# Editing a nanobody against an FAD-binding oxidoreductase

The target, an FAD-binding oxidoreductase from Pseudomonadota: MMMRILLAIGLAGFFVPSNANSLQKLAPFSTDGCSLFPNGTPEKPNLWLHCCKAHDLDYWQGGTRAQRLLSDLKLQQCVADTGQAEIAILMFNGVRVGGSPALPTPFRWGYGWPFSKKYGELTAIERYQIKQLFPAKYLVQ

The starting nanobody, numbered sequentially along its chain: QVQLVESGGGLVQAGGSLRLSCAASGFNIIFYIMYWYRQAPGKEREWVAAINSVGGSTEYADSVKGRFTISRDNAKNTVYLQMNSLKPEDTAVYYCYVERSGEYWGQGTQVTVSA

Folding the sequences together gives this model.
Amino acid sequence: MMMRILLAIGLAGFFVPSNANSLQKLAPFSTDGCSLFPNGTPEKPNLWLHCCKAHDLDYWQGGTRAQRLLSDLKLQQCVADTGQAEIAILMFNGVRVGGSPALPTPFRWGYGWPFSKKYGELTAIERYQIKQLFPAKYLVQ
Amino acid sequence: QVQLVESGGGLVQAGGSLRLSCAASGFNIIFYIMYWYRQAPGKEREWVAAINSVGGSTEYADSVKGRFTISRDNAKNTVYLQMNSLKPEDTAVYYCYVERSGEYWGQGTQVTVSA
């Protein structure tokens, strides 16, 4: 049973019997750094933490399959830039497998949205929510 | 070697416009979120705008929304800040910033807005 809500623009959708308009609500951004993986080496325990935080920001928002691939490639490049090319490959492969929006994990692509949200271009309403909840503390020193 | 070089600052009357540029070298900006910050005399450095390659998304501080536009040219590896409807309160040194394997700041470009 689906509920569908269109913002006040919808003319006929108000009398939906049960194929719901879903105004999916974005949860506030949160990150624990690299999920199920170290944030760095024993000598530098946060060496690639910033890479994971940037990746989590993309994953929180979700979007298309192509956007997820670009985000995963960004993670690989960021980790490689710390001098850790082998670890970068491991992390890329890990998120390709473990980050699918089809897996009900807290670190899946689109994890800021309910699990029912999968791949797709973000709508104007969804982008508005992202802007309202954008984590200023991850943009400001 | 990572380097960020800002340009385009100057003196402008209130209501005027300026376009800042940040030429990046030593890395490809497509792989990073690129930022503009500013610091007015006697104040802490504050975030102004950000641009992410994923989704092409842009974000702005409330004080500049609707007046400033961040953009980039991937072929030139350059980030821009178009500043319109400038106010005396926008007077500051403007910095380009990226976090990679560390924090990287440009040297800054002065923007002065006269009443």
């Amino acid at each position: 049973m689906m509920m569908r809500i269109l913002l006040a623009i919808g003319l006929a959708g108000f009398f939906v019997p049960s194929n719901a308009n879903s105004l999916q609500k974005l949860a506030p951004f949160s990150t624990d750094g690299c999920s199920l993986f170290p944030n760095g080496t024993p000598e530098k325990p946060n060496l690639w933490l910033h890479c994971c935080k940037a990746h989590d920001l993309d994953y929180w928002q979700g979007g298309t399959r192509a956007q997820r691939l670009l985000s995963d490639l960004k993670l690989q490049q960021c980790v490689a830039d710390t001098g850790q090319a082998e670890i970068a490959i491991l992390m890329f492969n890990g998120v390709r497998v473990g980050g699918s929006p089809a897996l009900p994990t807290p670190f899946r692509w689109g994890y800021g949205w309910p699990f029912s949200k999968k791949y797709g271009e973000l709508t104007a309403i969804e982008r508005y929510q992202i802007k309202q909840l954008f984590p200023a503390k991850y943009l400001v020193q | 070697q990572v380097q960020l070089v800002e340009s385009g600052g100057g003196l402008v009357q209130a209501g005027g416009s300026l376009r800042l540029s940040c030429a990046a070298s030593g890395f490809n900006i497509i792989f990073y979120i690129m930022y503009w910050y500013r610091q007015a005399p006697g104040k802490e450095r504050e975030w102004v705008a950000a641009i992410n390659s994923v989704g092409g998304s842009t974000e702005y501080a409330d004080s500049v929304k609707g007046r400033f536009t961040i953009s980039r040219d991937n072929a030139k590896n350059t980030v821009y800040l178009q500043m319109n409807s400038l106010k005396p309160e926008d007077t500051a040194v403007y910095y380009c910033y990226v976090e990679r394997s560390g924090e990287y700041w440009g040297q800054g470009t002065q923007v002065t807005v006269s009443a």

Binding was never measured; all structures and outcomes here came from computational prediction.

## I30G and S53G

Adding I30G in CDR1 and S53G in CDR2 was predicted to make binding much weaker than in the starting design, which remained the current lead. Both residues had grazed target K74, and S53 also target L70. The mutant could not be docked reliably. Such light contacts explain little, but glycine may have made the loops too flexible.

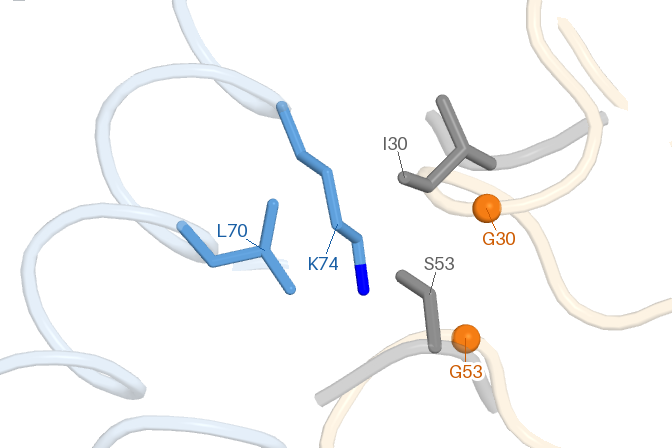
S53G and I30G near target L70 and K74, with old side chains gray, new ones orange and target residues blue. Throughout, dashed lines are the polar contacts of just the one model drawn; only those that persist from model to model count as bonds in the text.

## N52F and R100Y

The N52F and R100Y mutant was modelled as binding far less strongly than the current lead, with no dependable pose. In CDR2, N52 had hydrogen-bonded to target D58 and K74; in CDR3, R100 had formed a salt bridge with target D81. Phenylalanine cannot supply those hydrogen bonds and tyrosine lacks the charge, so either edit could have been responsible.

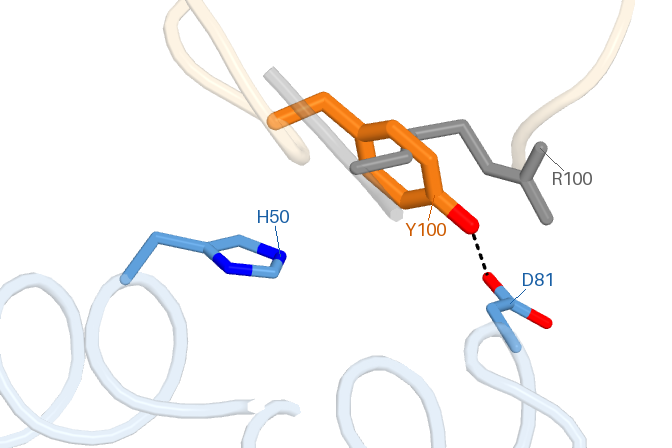
R100Y beside target H50 and D81.

## G55L and S101Y

The predicted outcome for G55L with S101Y was a large loss, and the binder's placement became uncertain. G55 in CDR2 had brushed target Q67, while S101 in CDR3 had brushed target H50, D81 and T82. Larger side chains may not have fitted at one or both sites.

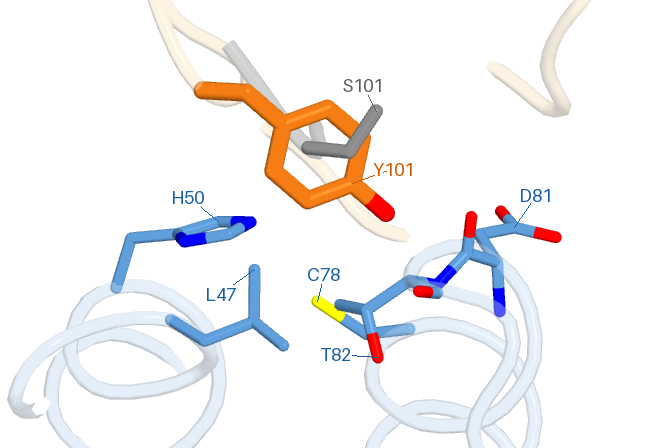
S101Y with target L47, H50, C78, D81 and T82.

## Y32F

The Y32F mutant was computed to be a much weaker binder than the current lead, without a trustworthy pose. Y32 in CDR1 had rested against target C78 and hydrogen-bonded to target D81. This edit removed only the hydroxyl, suggesting that its bond to the aspartate was an important anchor.

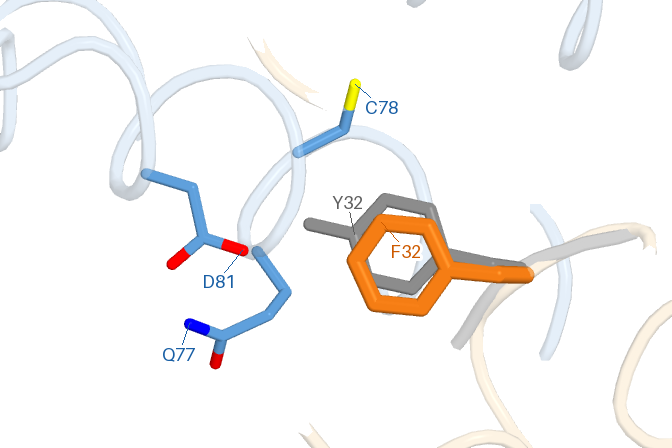
Y32F laid onto the earlier design's pose, with target Q77, C78 and D81.

## E99K

With E99K in CDR3, the binder was expected to engage the target more readily, and this mutant became the current lead. Lysine lay against target H50, as glutamate had. Elsewhere, binder S57 gained a hydrogen bond to target Q61, and binder E59 stopped packing against target K131. The local contact did not explain the gain, though a positive charge may better suit a loop that binds the target's acidic D81.

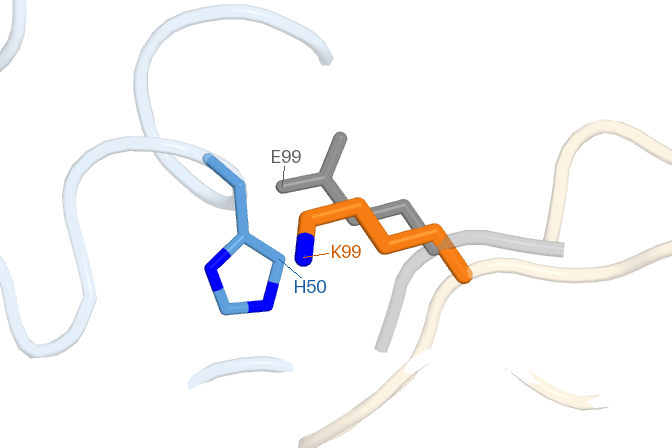
E99K beside target H50.

## Y32F and S101T

Predicted binding with Y32F and S101T worsened sharply against the new lead, and no convincing pose emerged. Y32 had still been hydrogen-bonded to target D81, and S101 had been nestled against target T82. Since Y32F had been damaging alone, the result said little about threonine at binder position 101.

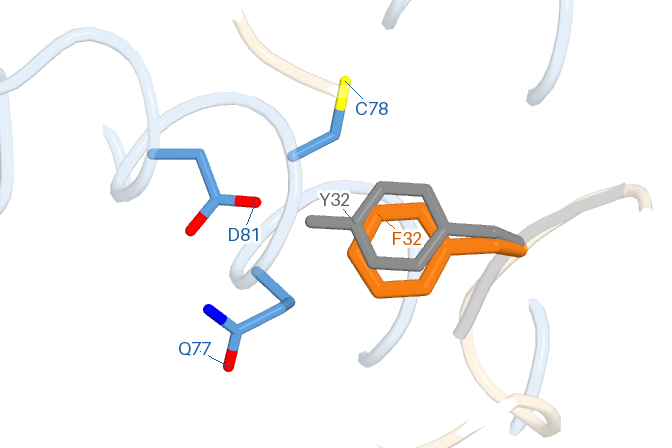
Y32F with target Q77, C78 and D81.

## S57F and T58S

Adding S57F and T58S in CDR2 was predicted to make binding much tighter, and the pair joined E99K in the current lead. Phenylalanine exchanged serine's hydrogen bond to target Q61 for broad packing against target Q61, L122, R127, I130, K131 and F134. An aromatic ring suits such a mix of hydrophobic residues and long side-chain stems.

Binder position 58 lost its backbone hydrogen bond to target K131, retaining only a light touch on target F134. Nearby, binder S53 gained a hydrogen bond to target K74, while binder V54 stopped packing there and bonded to target Q61 through its backbone. The ring was the likelier source of the gain, but neither edit was tested alone.

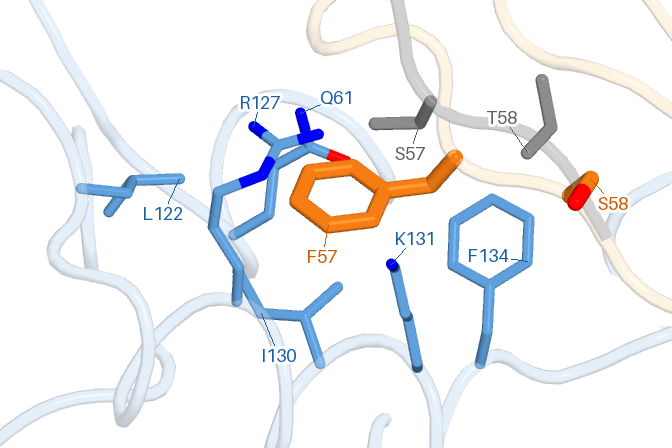
S57F and T58S with target Q61, L122, R127, I130, K131 and F134.

## I30N and N52L

The I30N and N52L mutant was modelled as binding far less strongly than the current lead and found no reliable pose. I30 had packed against target L70, and N52 had hydrogen-bonded to target D58 and K74. Each edit plausibly mismatched its site, putting an amide beside a leucine or a hydrocarbon between charged residues.

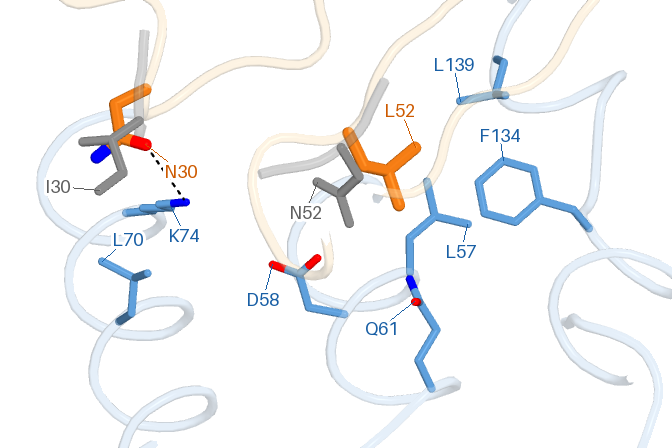
N52L and I30N with target L57, D58, Q61, L70, K74, F134 and L139.

## Y35F

For Y35F in CDR1, the computed outcome was a large loss. Tyrosine had packed against target L139 and V140 and hydrogen-bonded to their backbone. Phenylalanine preserved the packing but lost the bonds, which pointed to the hydroxyl as the valuable feature.

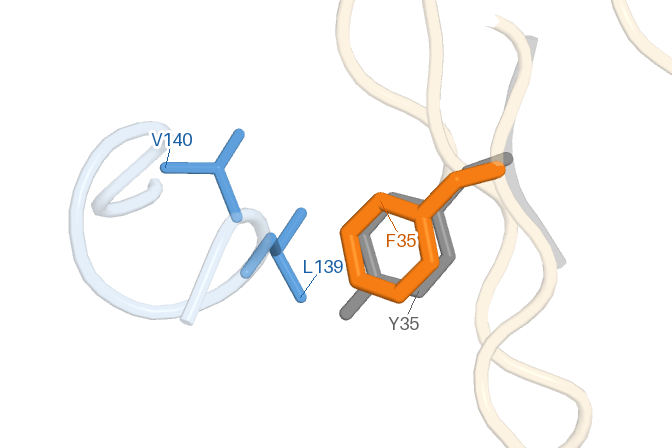
Y35F beside target L139 and V140.

## K99L and R100E

The K99L and R100E mutant was predicted to be a far weaker binder than the current lead, with an unresolved pose. Both original residues had contacted target H50, R100 through a backbone hydrogen bond. Glutamate in place of R100 would turn the salt bridge with target D81 into repulsion, although losing lysine's charge may also have contributed.

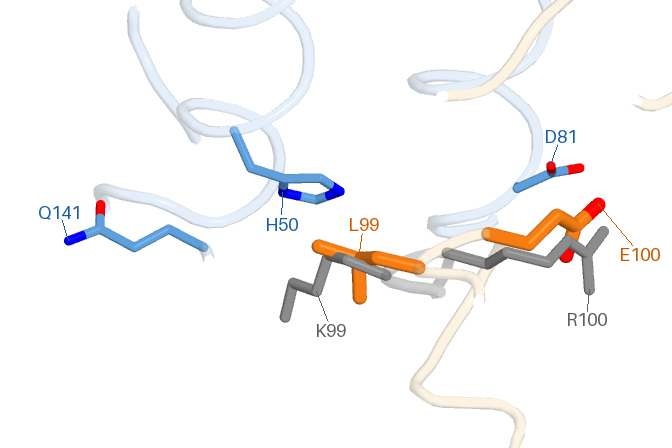
R100E and K99L with target H50, D81 and Q141.

## G55L and F57Y

Carrying G55L and F57Y, the binder was expected to engage the target much less readily, and it could not be placed with confidence. The backbone of G55 had hydrogen-bonded to target R127, while F57 had occupied the patch around target L122, I130 and F134. Leucine may have crowded the loop, or the added hydroxyl may have been awkward to bury.

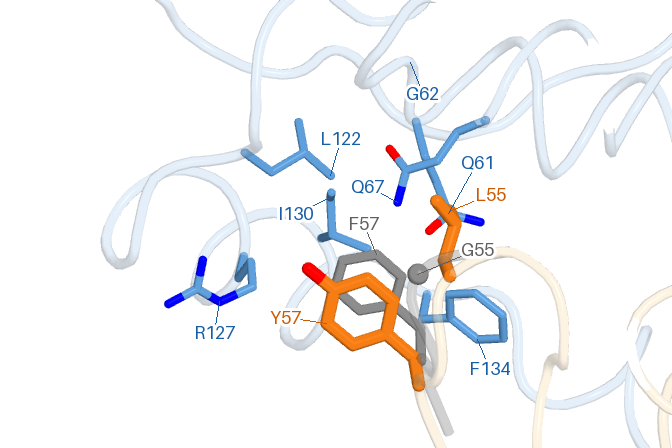
F57Y and G55L with target Q61, G62, Q67, L122, R127, I130 and F134.

## Y35L

Modelled binding with Y35L worsened greatly. Leucine kept the packing against target V140 but lost that against target L139, along with tyrosine's hydrogen bonds to the target backbone. Binder S58 and E59 gained polar contacts with target K131, and E59 reached target L139, evidently without compensating. As with Y35F, hydrophobic contact alone seemed insufficient.

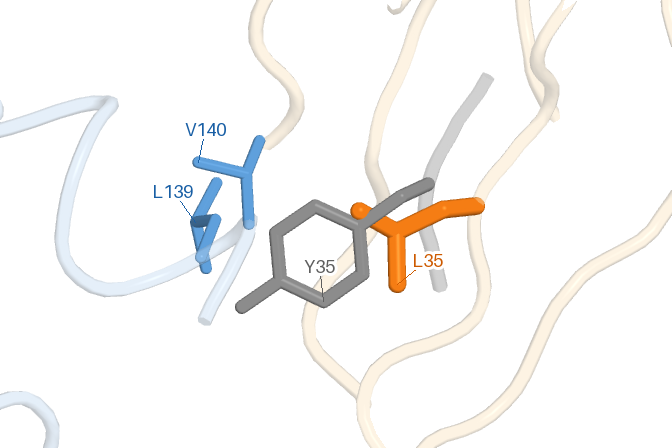
Y35L beside target L139 and V140.

## S53Y

Adding S53Y was predicted to weaken binding severely, leaving no credible pose. Serine had hydrogen-bonded to target K74. Tyrosine also has a hydroxyl, but carries it much farther out, on a ring that probably could not fit against the target helix.

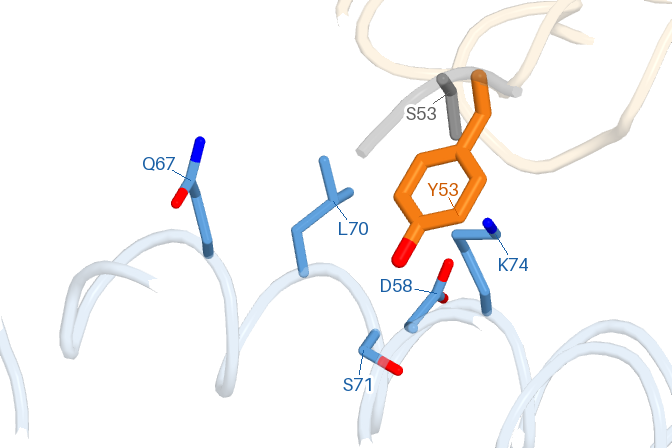
S53Y laid onto the earlier design's pose, with target D58, Q67, L70, S71 and K74.

## I30L and E59D

The I30L and E59D mutant was computed to bind more strongly than the current lead and replaced it. These conservative edits kept their partners: target L70 for position 30, and target F134 and A136 for position 59. Elsewhere, binder N52 gained a hydrogen bond to target Q61, binder V54 regained target K74, and framework W47 shifted from target A136 to K137. Binder Y35 lost its packing and hydrogen bond with target L139. A subtle reseating may explain the gain, which could not be assigned to either edit.

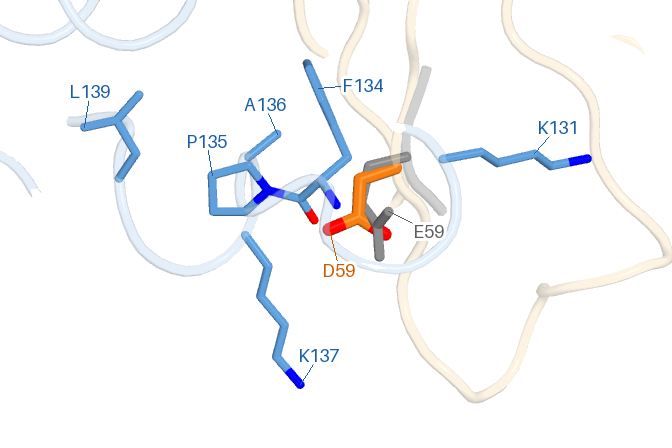
E59D with target K131, F134, P135, A136, K137 and L139.

## G55S

The predicted outcome for G55S was a large loss, so the current lead stood. Glycine had only skimmed target Q67. Serine formed a hydrogen bond to target Q61, but binder N52 and V54 lost theirs to that residue. Binder Y35 recovered target L139, and W47 returned from target K137 to A136. Even a small side chain here apparently disturbed the hydrogen bonding of CDR2.

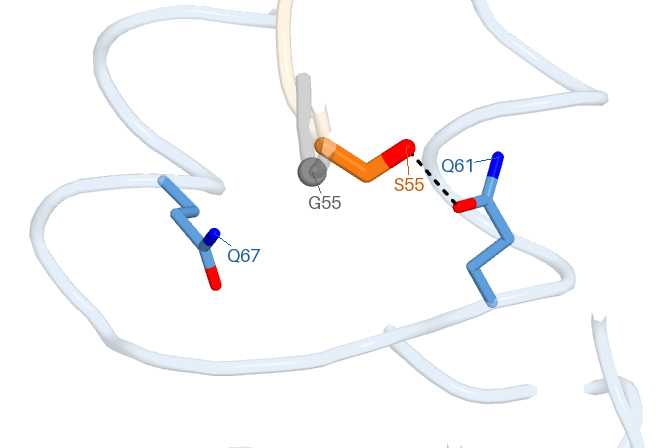
G55S with target Q61 and Q67.

## What this target wants from a binder

The best design carried I30L, S57F, T58S, E59D and E99K. It had a confidently modelled interface and was predicted to bind far better than the starting nanobody.

Its sequence: QVQLVESGGGLVQAGGSLRLSCAASGFNILFYIMYWYRQAPGKEREWVAAINSVGGFSDYADSVKGRFTISRDNAKNTVYLQMNSLKPEDTAVYYCYVKRSGEYWGQGTQVTVSA

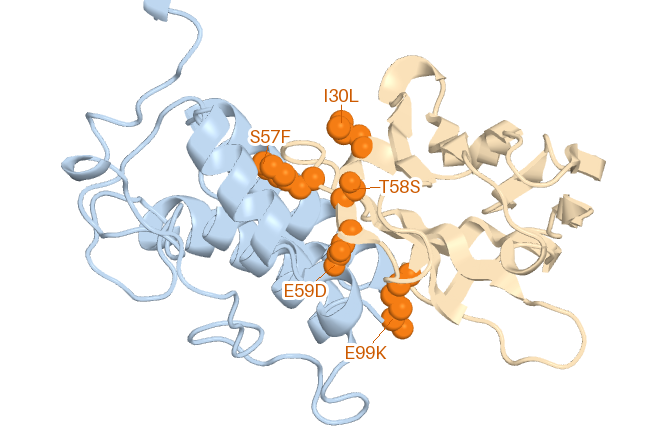
The final complex, with the target pale blue, the binder pale orange and side chains that differ from the start as orange spheres.

The predictions favored meeting target D81 with a tyrosine hydroxyl at binder position 32 and arginine at 100, with lysine rather than glutamate at 99. In CDR2, they favored compact polar residues, N52 and S53, facing target K74, with N52 also reaching target D58 and Q61. Glycine was preferred at binder position 55, and tyrosine at 35, beside target V140.

Favored hydrophobic contacts included binder L30 against target L70 and, most broadly, binder F57 against target L122, I130 and F134. These residues, like binder S58 and D59, arrived in paired edits, so their individual contributions remained uncertain.

The clearest changes to avoid were removing the hydroxyl of binder Y32 or Y35, adding bulk at 53 and adding a side chain at 55. Paired edits also argued against a hydrophobic residue at 52 or losing the positive charge at 100.